The target is a YjbQ family protein from the candidate phyla of bacteria, shown here as a sequence that may represent a single domain. Its binding site is a largely hydrophobic surface formed by helices, a short stretch of strand and neighboring loops.

Target sequence: MTTTMPITLELQTQSAKEVVDITARVEALIGGASGGSCHLFLRQTTAGLMVVTNETGVPEDIMDILQTLTPPIAFRHDSRAHVAAHFLSALVGPSVHVPVRDGKLALGEFQRIVLMEFEGPRRREVEMRLLADA

Starting minibinder, 69 residues: MIAALVLFKYVNPEEFKKFAENVDDEMKAAYKRMGRANVRAVFKADGYSDEDTEKLMDAMSRVVDELFS

Folding the sequences together gives this model.
Amino acid sequence: MTTTMPITLELQTQSAKEVVDITARVEALIGGASGGSCHLFLRQTTAGLMVVTNETGVPEDIMDILQTLTPPIAFRHDSRAHVAAHFLSALVGPSVHVPVRDGKLALGEFQRIVLMEFEGPRRREVEMRLLADA
Amino acid sequence: MIAALVLFKYVNPEEFKKFAENVDDEMKAAYKRMGRANVRAVFKADGYSDEDTEKLMDAMSRVVDELFS
Repeated sequence: MTTTMPITLELQTQSAKEVVDITARVEALIGGASGGSCHLFLRQTTAGLMVVTNETGVPEDIMDILQTLTPPIAFRHDSRAHVAAHFLSALVGPSVHVPVRDGKLALGEFQRIVLMEFEGPRRREVEMRLLADA
Repeated sequence: MIAALVLFKYVNPEEFKKFAENVDDEMKAAYKRMGRANVRAVFKADGYSDEDTEKLMDAMSRVVDELFS
């Protein structure tokens, strides 16, 4: 088993709320590892990482559902929108872990790794670590 | 992760209902503790006061309560 040096994936989101499929970028960085696990960690606390189905319209439906869960809370120094983005980041979480098989992510046919943007447009950094089998 | 359970309920409400029938008070409390801890970590790291953070932790508890209502 070997651990690769961490890699930072940089993304520029384009909208206030956005779902960005990063699966292909992550898979390109696996580098032919035959097995193991891929660990991703998002360094910012106003977005989240998830594995979701990519059926047409579903990622957008997921964003809409999550937005209904935000509390109507604002503070003197922070807008309701900023508080909501942090709340959703806590609800979704900053990390995913995906098995690696045969040089690829062991995802189901319609599963994708997405970055959920809650306060864009913004530069986002996702740290990737590969724990490869021998 | 609480978001995954919310999505489960949305995508397949009948299967979620079967799952939820087996969620007892101890499991619900565990989900609340997990969600509350995540809120605490995010907002405390951003410098929010204990009082303000607690309000947001309570909001997360309500998300869990509504999920299993």

Every structure and binding effect described here was computed, not measured.

At the start, the binder's first helix lay against target Ile62, Ile65, Leu69, Leu91 and Val92. Its third helix covered the area around target His86 and Ala90, and its fourth faced target Pro71, Ile73, Phe75 and Phe87. Each design was made from, and compared with, the best one so far, called the template.

## Design 1: position 3

Changing alanine 3 to tryptophan reduced predicted binding. On the binder's first helix, alanine had nestled against target Leu91 and Val92. Tryptophan reached target Met50 and hydrogen-bonded to the Val92 backbone, but left Leu91. Farther along, binder Tyr10 gained target Asp61 while binder Leu7 lost target Ile65, suggesting that the bulky ring shifted the helix. Alanine stayed.

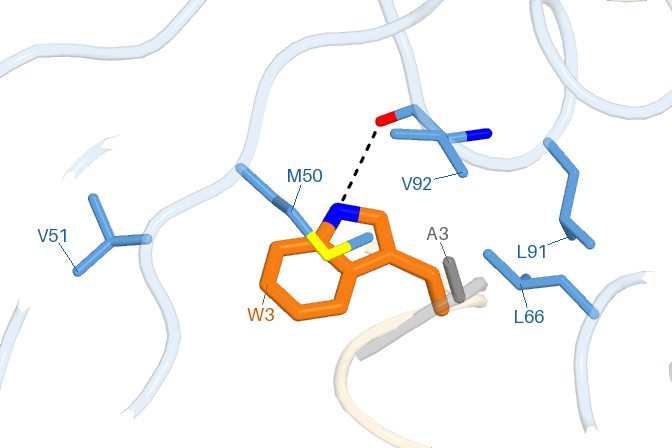
Alanine 3 (gray) to tryptophan (orange), with target residues including Met50, Leu91 and Val92 in blue. Here and below, any dashes link polar atoms that lie close in one sampled model; a bond that most other predictions lack is treated as absent in the text.

## Design 2: position 56

With leucine 56 changed to methionine, the binder's modelled hold was stronger. Leucine, on the fourth helix, had touched target Ile73, Phe75 and Val83. Methionine kept these and added Pro71 and Phe87, perhaps because its flexible, unbranched chain conformed better to this hydrophobic pocket. This design became the template.

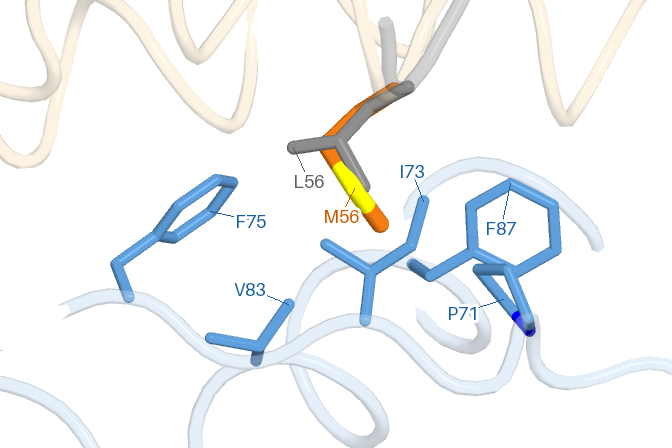
Leucine 56 to methionine, among target Pro71, Ile73, Phe75, Val83 and Phe87.

## Design 3: position 56

Changing methionine 56 to glutamate left a weaker predicted binder. Of the target residues lining the pocket, glutamate held only Val83. Burying a charge among nonpolar side chains is costly, which probably explains the decline. Methionine was retained.

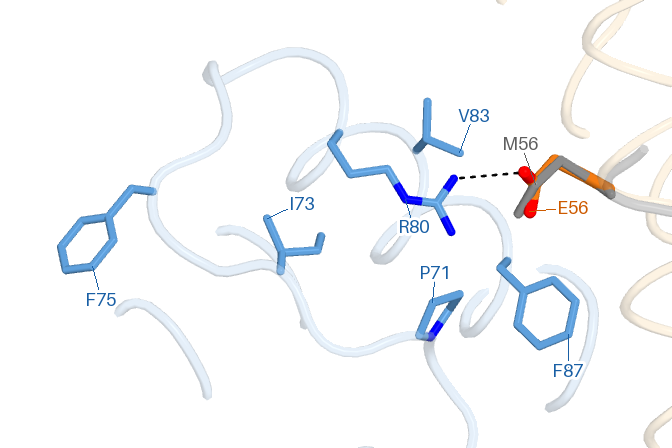
Methionine 56 to glutamate, with target Ile73, Phe75, Arg80, Val83 and Phe87.

## Design 4: position 59

Changing alanine 59 to leucine was predicted to disfavor complex formation. The larger side chain met the same target residues, Pro71 and Phe87, while binder Met56, a helical turn away, lost target Ile73. Leucine may have crowded its neighbor without finding new partners. The template kept alanine.

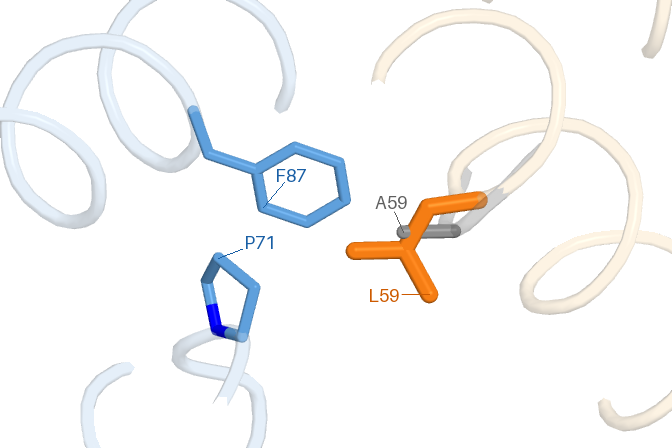
Alanine 59 to leucine, beside target Pro71 and Phe87.

## Design 5: positions 2 and 62

Two replacements, isoleucine 2 to tryptophan and arginine 62 to leucine, brought a large regression in computed binding. Tryptophan rested on target Leu91, as isoleucine had. Next door, however, binder Ala3 lost both its packing and its backbone hydrogen bond with Leu91, and picked up target Met50. On the fourth helix, arginine had only grazed target Ile73, and leucine found no lasting partner.

A disturbed first helix is a plausible cause, but neither replacement was tested alone. Both were dropped.

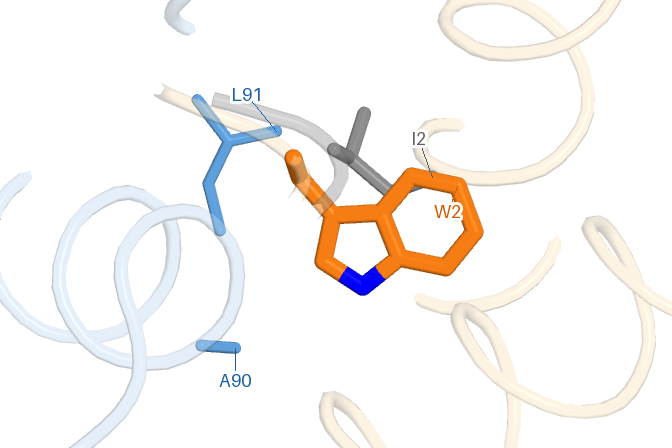
Isoleucine 2 to tryptophan, near target Ala90 and Leu91.

## Design 6: position 63

With valine 63 changed to tyrosine, the predicted association was far weaker than the template's. Valine had sat against target Phe87. Tyrosine kept that contact, reached target Leu69 and Pro71, and hydrogen-bonded to the backbone of target Leu69 and Thr70. Meanwhile, binder Ala59 lost target Phe87. The big ring may have unseated the fourth helix at a cost that its new contacts could not repay. Valine stayed.

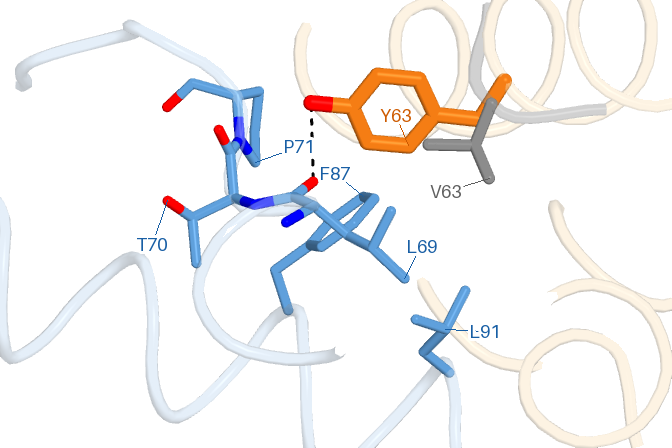
Valine 63 to tyrosine, with target Leu69, Thr70, Pro71 and Phe87.

## Design 7: position 43

Changing phenylalanine 43 to glutamate sharply reduced modelled engagement with the target. From the third helix, phenylalanine had spread across target Val83, His86 and Phe87, whereas glutamate merely brushed His86. Binder Met56 also slipped from target Pro71 and Ile73 toward His86. Trading an aromatic ring for a charge probably disrupted the hydrophobic center of the interface, and the replacement was discarded.

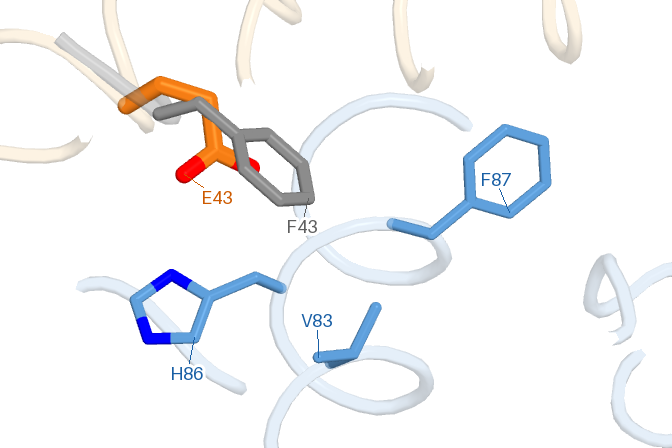
Phenylalanine 43 to glutamate, facing target Val83, His86 and Phe87.

## Design 8: position 56

With methionine 56 changed to valine, the binder's predicted hold was about the same. The shorter side chain retained only target Phe75 and Phe87, and binder Ala59 lost its contact with Phe87. Since valine matched methionine where leucine had not, reach alone cannot explain this position, and the contacts leave the difference unresolved. Methionine remained in the template.

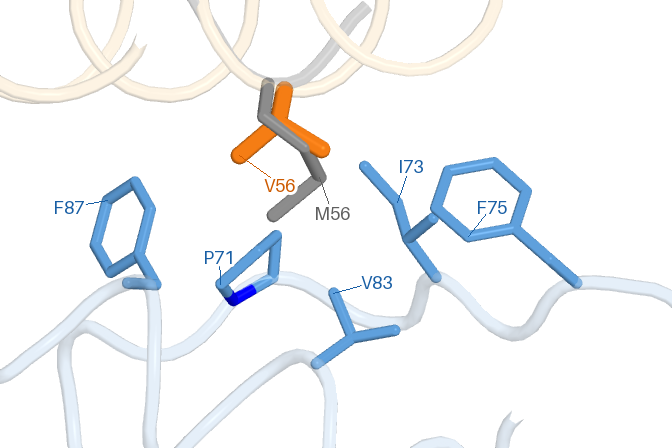
Methionine 56 to valine, among target Pro71, Ile73, Phe75, Val83 and Phe87.

## Design 9: position 2

Changing isoleucine 2 to leucine left a binder predicted to be about equally good. Both isomers leaned on target Leu91 from the start of the first helix, and elsewhere binder Met60 gained target Ala90. Their similar size and hydrophobicity probably made them interchangeable here. Isoleucine was kept.

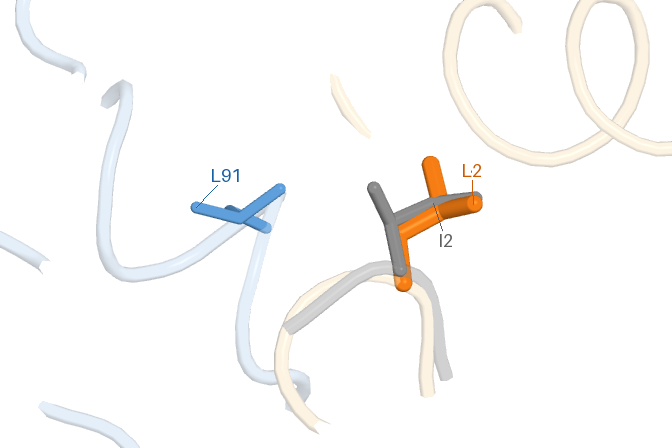
Isoleucine 2 to leucine, beside target Leu91.

## Design 10: position 1

Changing methionine 1 to proline left predicted complex formation essentially unaffected. At the binder's tip, either residue only skimmed target Leu91 and Val92, so there was apparently little side-chain packing to lose. The template did not change.

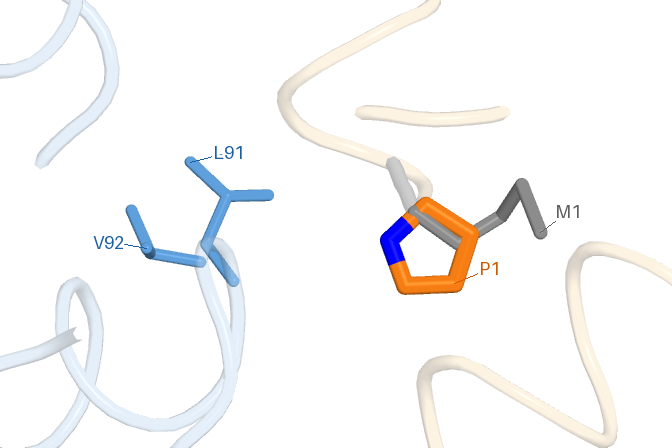
Methionine 1 to proline, near target Leu91 and Val92.

## Design 11: positions 6 and 52

Together, valine 6 to leucine and aspartate 52 to tyrosine produced no clear change in computed binding. Leucine kept valine's contact with target Leu69. Tyrosine, on the fourth helix, kept aspartate's contact with target Phe75 and added Val83.

The first helix gained target Met50, Val52 and Val58, but lost a contact with Ile65 and a backbone hydrogen bond to Leu91. Binder Tyr48 also stopped packing against target Asp78. Gains and losses may have cancelled, and neither replacement was carried forward.

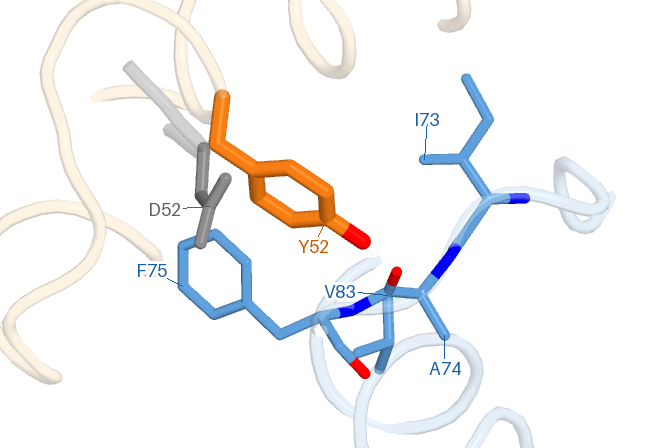
Aspartate 52 to tyrosine, with target Ile73, Ala74, Phe75 and Val83.

## Design 12: positions 7 and 14

With leucine 7 changed to histidine and glutamate 14 to aspartate, the predicted association was stronger than the template's. Leucine had touched target Ile62 and Ile65. Histidine kept Ile62, reached Val52 on the target's strand, and hydrogen-bonded to target Thr53 through both its backbone and side chain. Nearby, binder Tyr10 gained a hydrogen bond to target Asp61, and binder Ala3 met target Met50.

Position 14, on the second helix, had no stable target contact before or after. Histidine, whose ring can both pack and hydrogen-bond, offers a plausible mechanism, but the two effects were never separated. Both replacements entered the template.

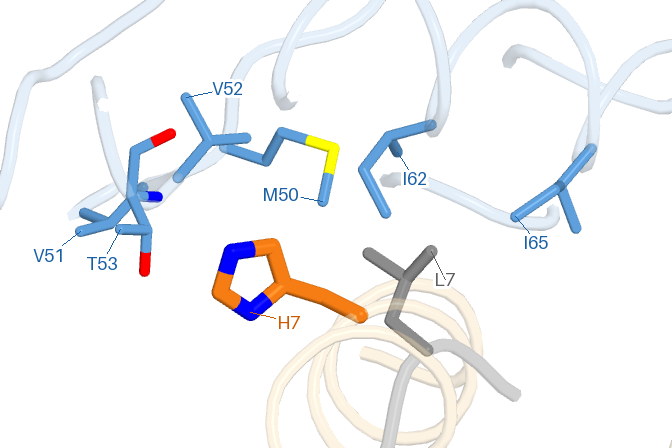
Leucine 7 to histidine, with target Val52, Thr53, Ile62 and Ile65.

## Design 13: positions 10 and 56

Changing tyrosine 10 to asparagine and methionine 56 to glutamine greatly reduced predicted binding. Tyrosine had hydrogen-bonded to target Asp61 and lain across Asp61, Ile62 and Ile65, while asparagine reached only Ile65. Glutamine, close to methionine in length but polar, made just glancing contact with the pocket around target Phe75 and Phe87. Packing thinned in two separate patches, so either replacement or both could be responsible. Neither was kept.

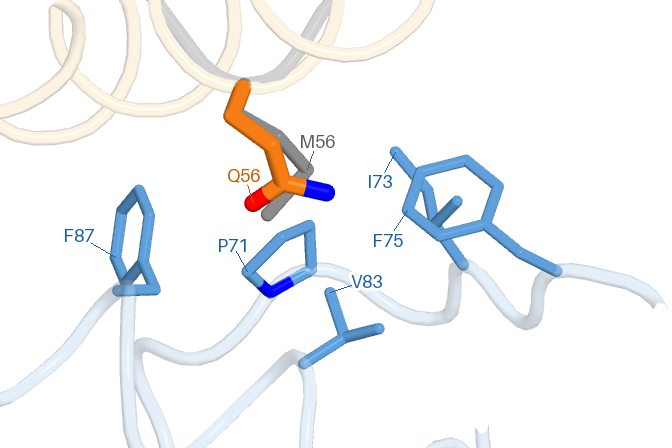
Methionine 56 to glutamine, among target Pro71, Ile73, Phe75, Val83 and Phe87.

## Design 14: position 46

With aspartate 46 changed to asparagine, the binder's modelled hold was stronger. This third-helix residue still rested on target His86, but its hydrogen bond switched from His86 to target Thr45. Binder Tyr48 also regained a contact with His86 that it had lost in design 12. A neutral amide can donate as well as accept hydrogen bonds, and may sit more comfortably than an acid near target Asp78. This design became the template.

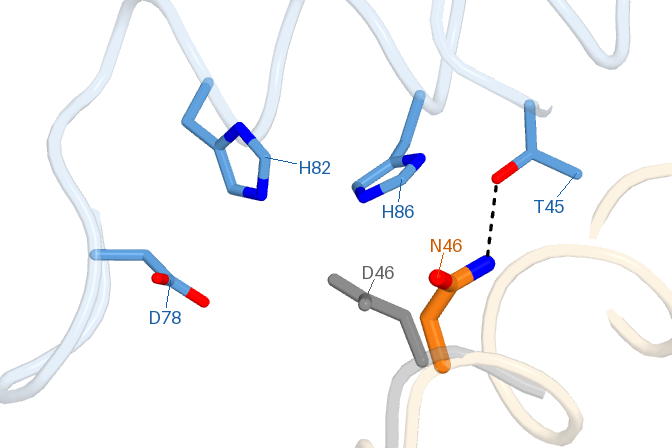
Aspartate 46 to asparagine, with target Thr45, Asp78, His82 and His86.

## Design 15: position 48

Changing tyrosine 48 to glutamate left a weaker predicted binder. From the loop between the third and fourth helices, tyrosine had touched target Phe75, Asp78 and His86 and hydrogen-bonded to Asp78. Glutamate retained only His86. Losing the ring and bringing a negative charge near the target's aspartate probably both hurt. Tyrosine stayed.

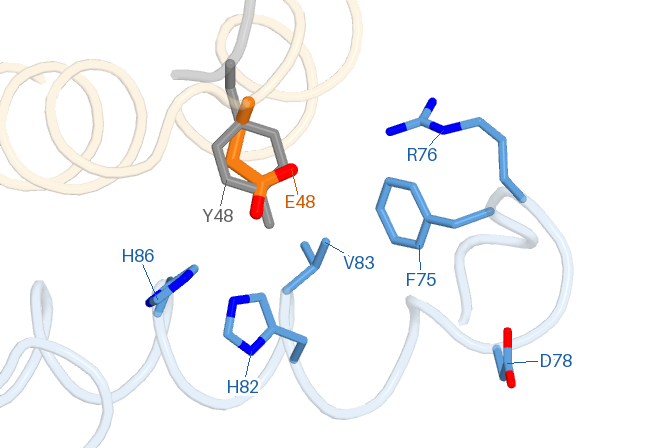
Tyrosine 48 to glutamate, near target Phe75, Arg76, Asp78 and His86.

## Design 16: position 52

Changing aspartate 52 to valine had little predicted effect on complex formation. Both side chains touched target Phe75, but with valine present, binder Tyr48 lost Phe75 and binder Met56 lost target Ile73. Those losses may have offset any benefit of a more hydrophobic side chain. Aspartate was retained.

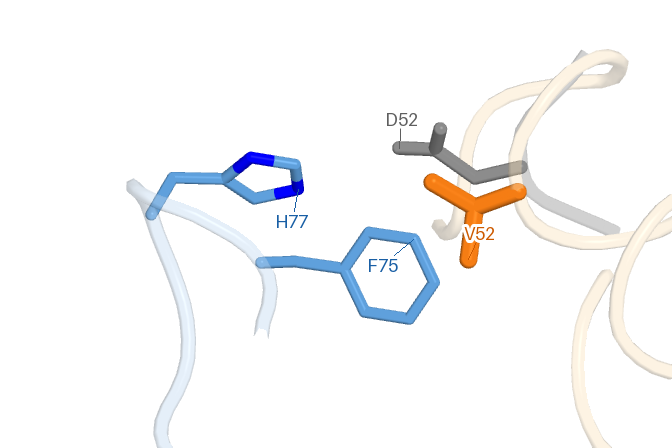
Aspartate 52 to valine, beside target Phe75 and His77.

## The resulting binder

Design 14 was the best overall, with a confidently modelled interface and far better predicted binding than the start. It carried leucine 7 to histidine, glutamate 14 to aspartate, aspartate 46 to asparagine and leucine 56 to methionine.

Final sequence: MIAALVHFKYVNPDEFKKFAENVDDEMKAAYKRMGRANVRAVFKANGYSDEDTEKMMDAMSRVVDELFS

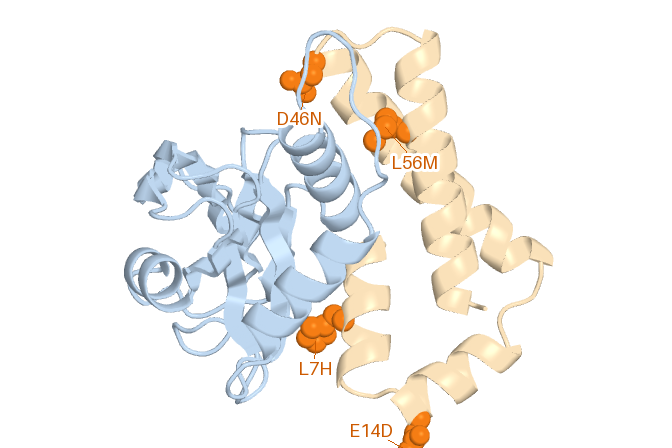
The final complex, with the target in pale blue, the binder in pale orange and side chains that differ from the start as orange spheres.

## What this target wants

The predictions favor a hydrophobic center, with binder Phe43 covering target Val83, His86 and Phe87, and binder Met56 in the pocket beside target Phe75. Valine served about as well at position 56, and leucine less well.

Around that center, they favor side chains that both pack and hydrogen-bond: binder Asn46 with target Thr45, and binder Tyr48 with target Asp78. Binder His7 at target Thr53 and binder Tyr10 at target Asp61 fit the same pattern, although each was changed only alongside another residue. Binder positions 1, 6 and 52 appeared tolerant of the replacements tried, as did position 2 of leucine.

The predictions argue against glutamate at binder positions 43, 48 and 56, and against bulk in place of the binder's small Ala3, Ala59 and Val63. At those three sites, the compact residue gave better modelled binding even when a larger one reached more of the target.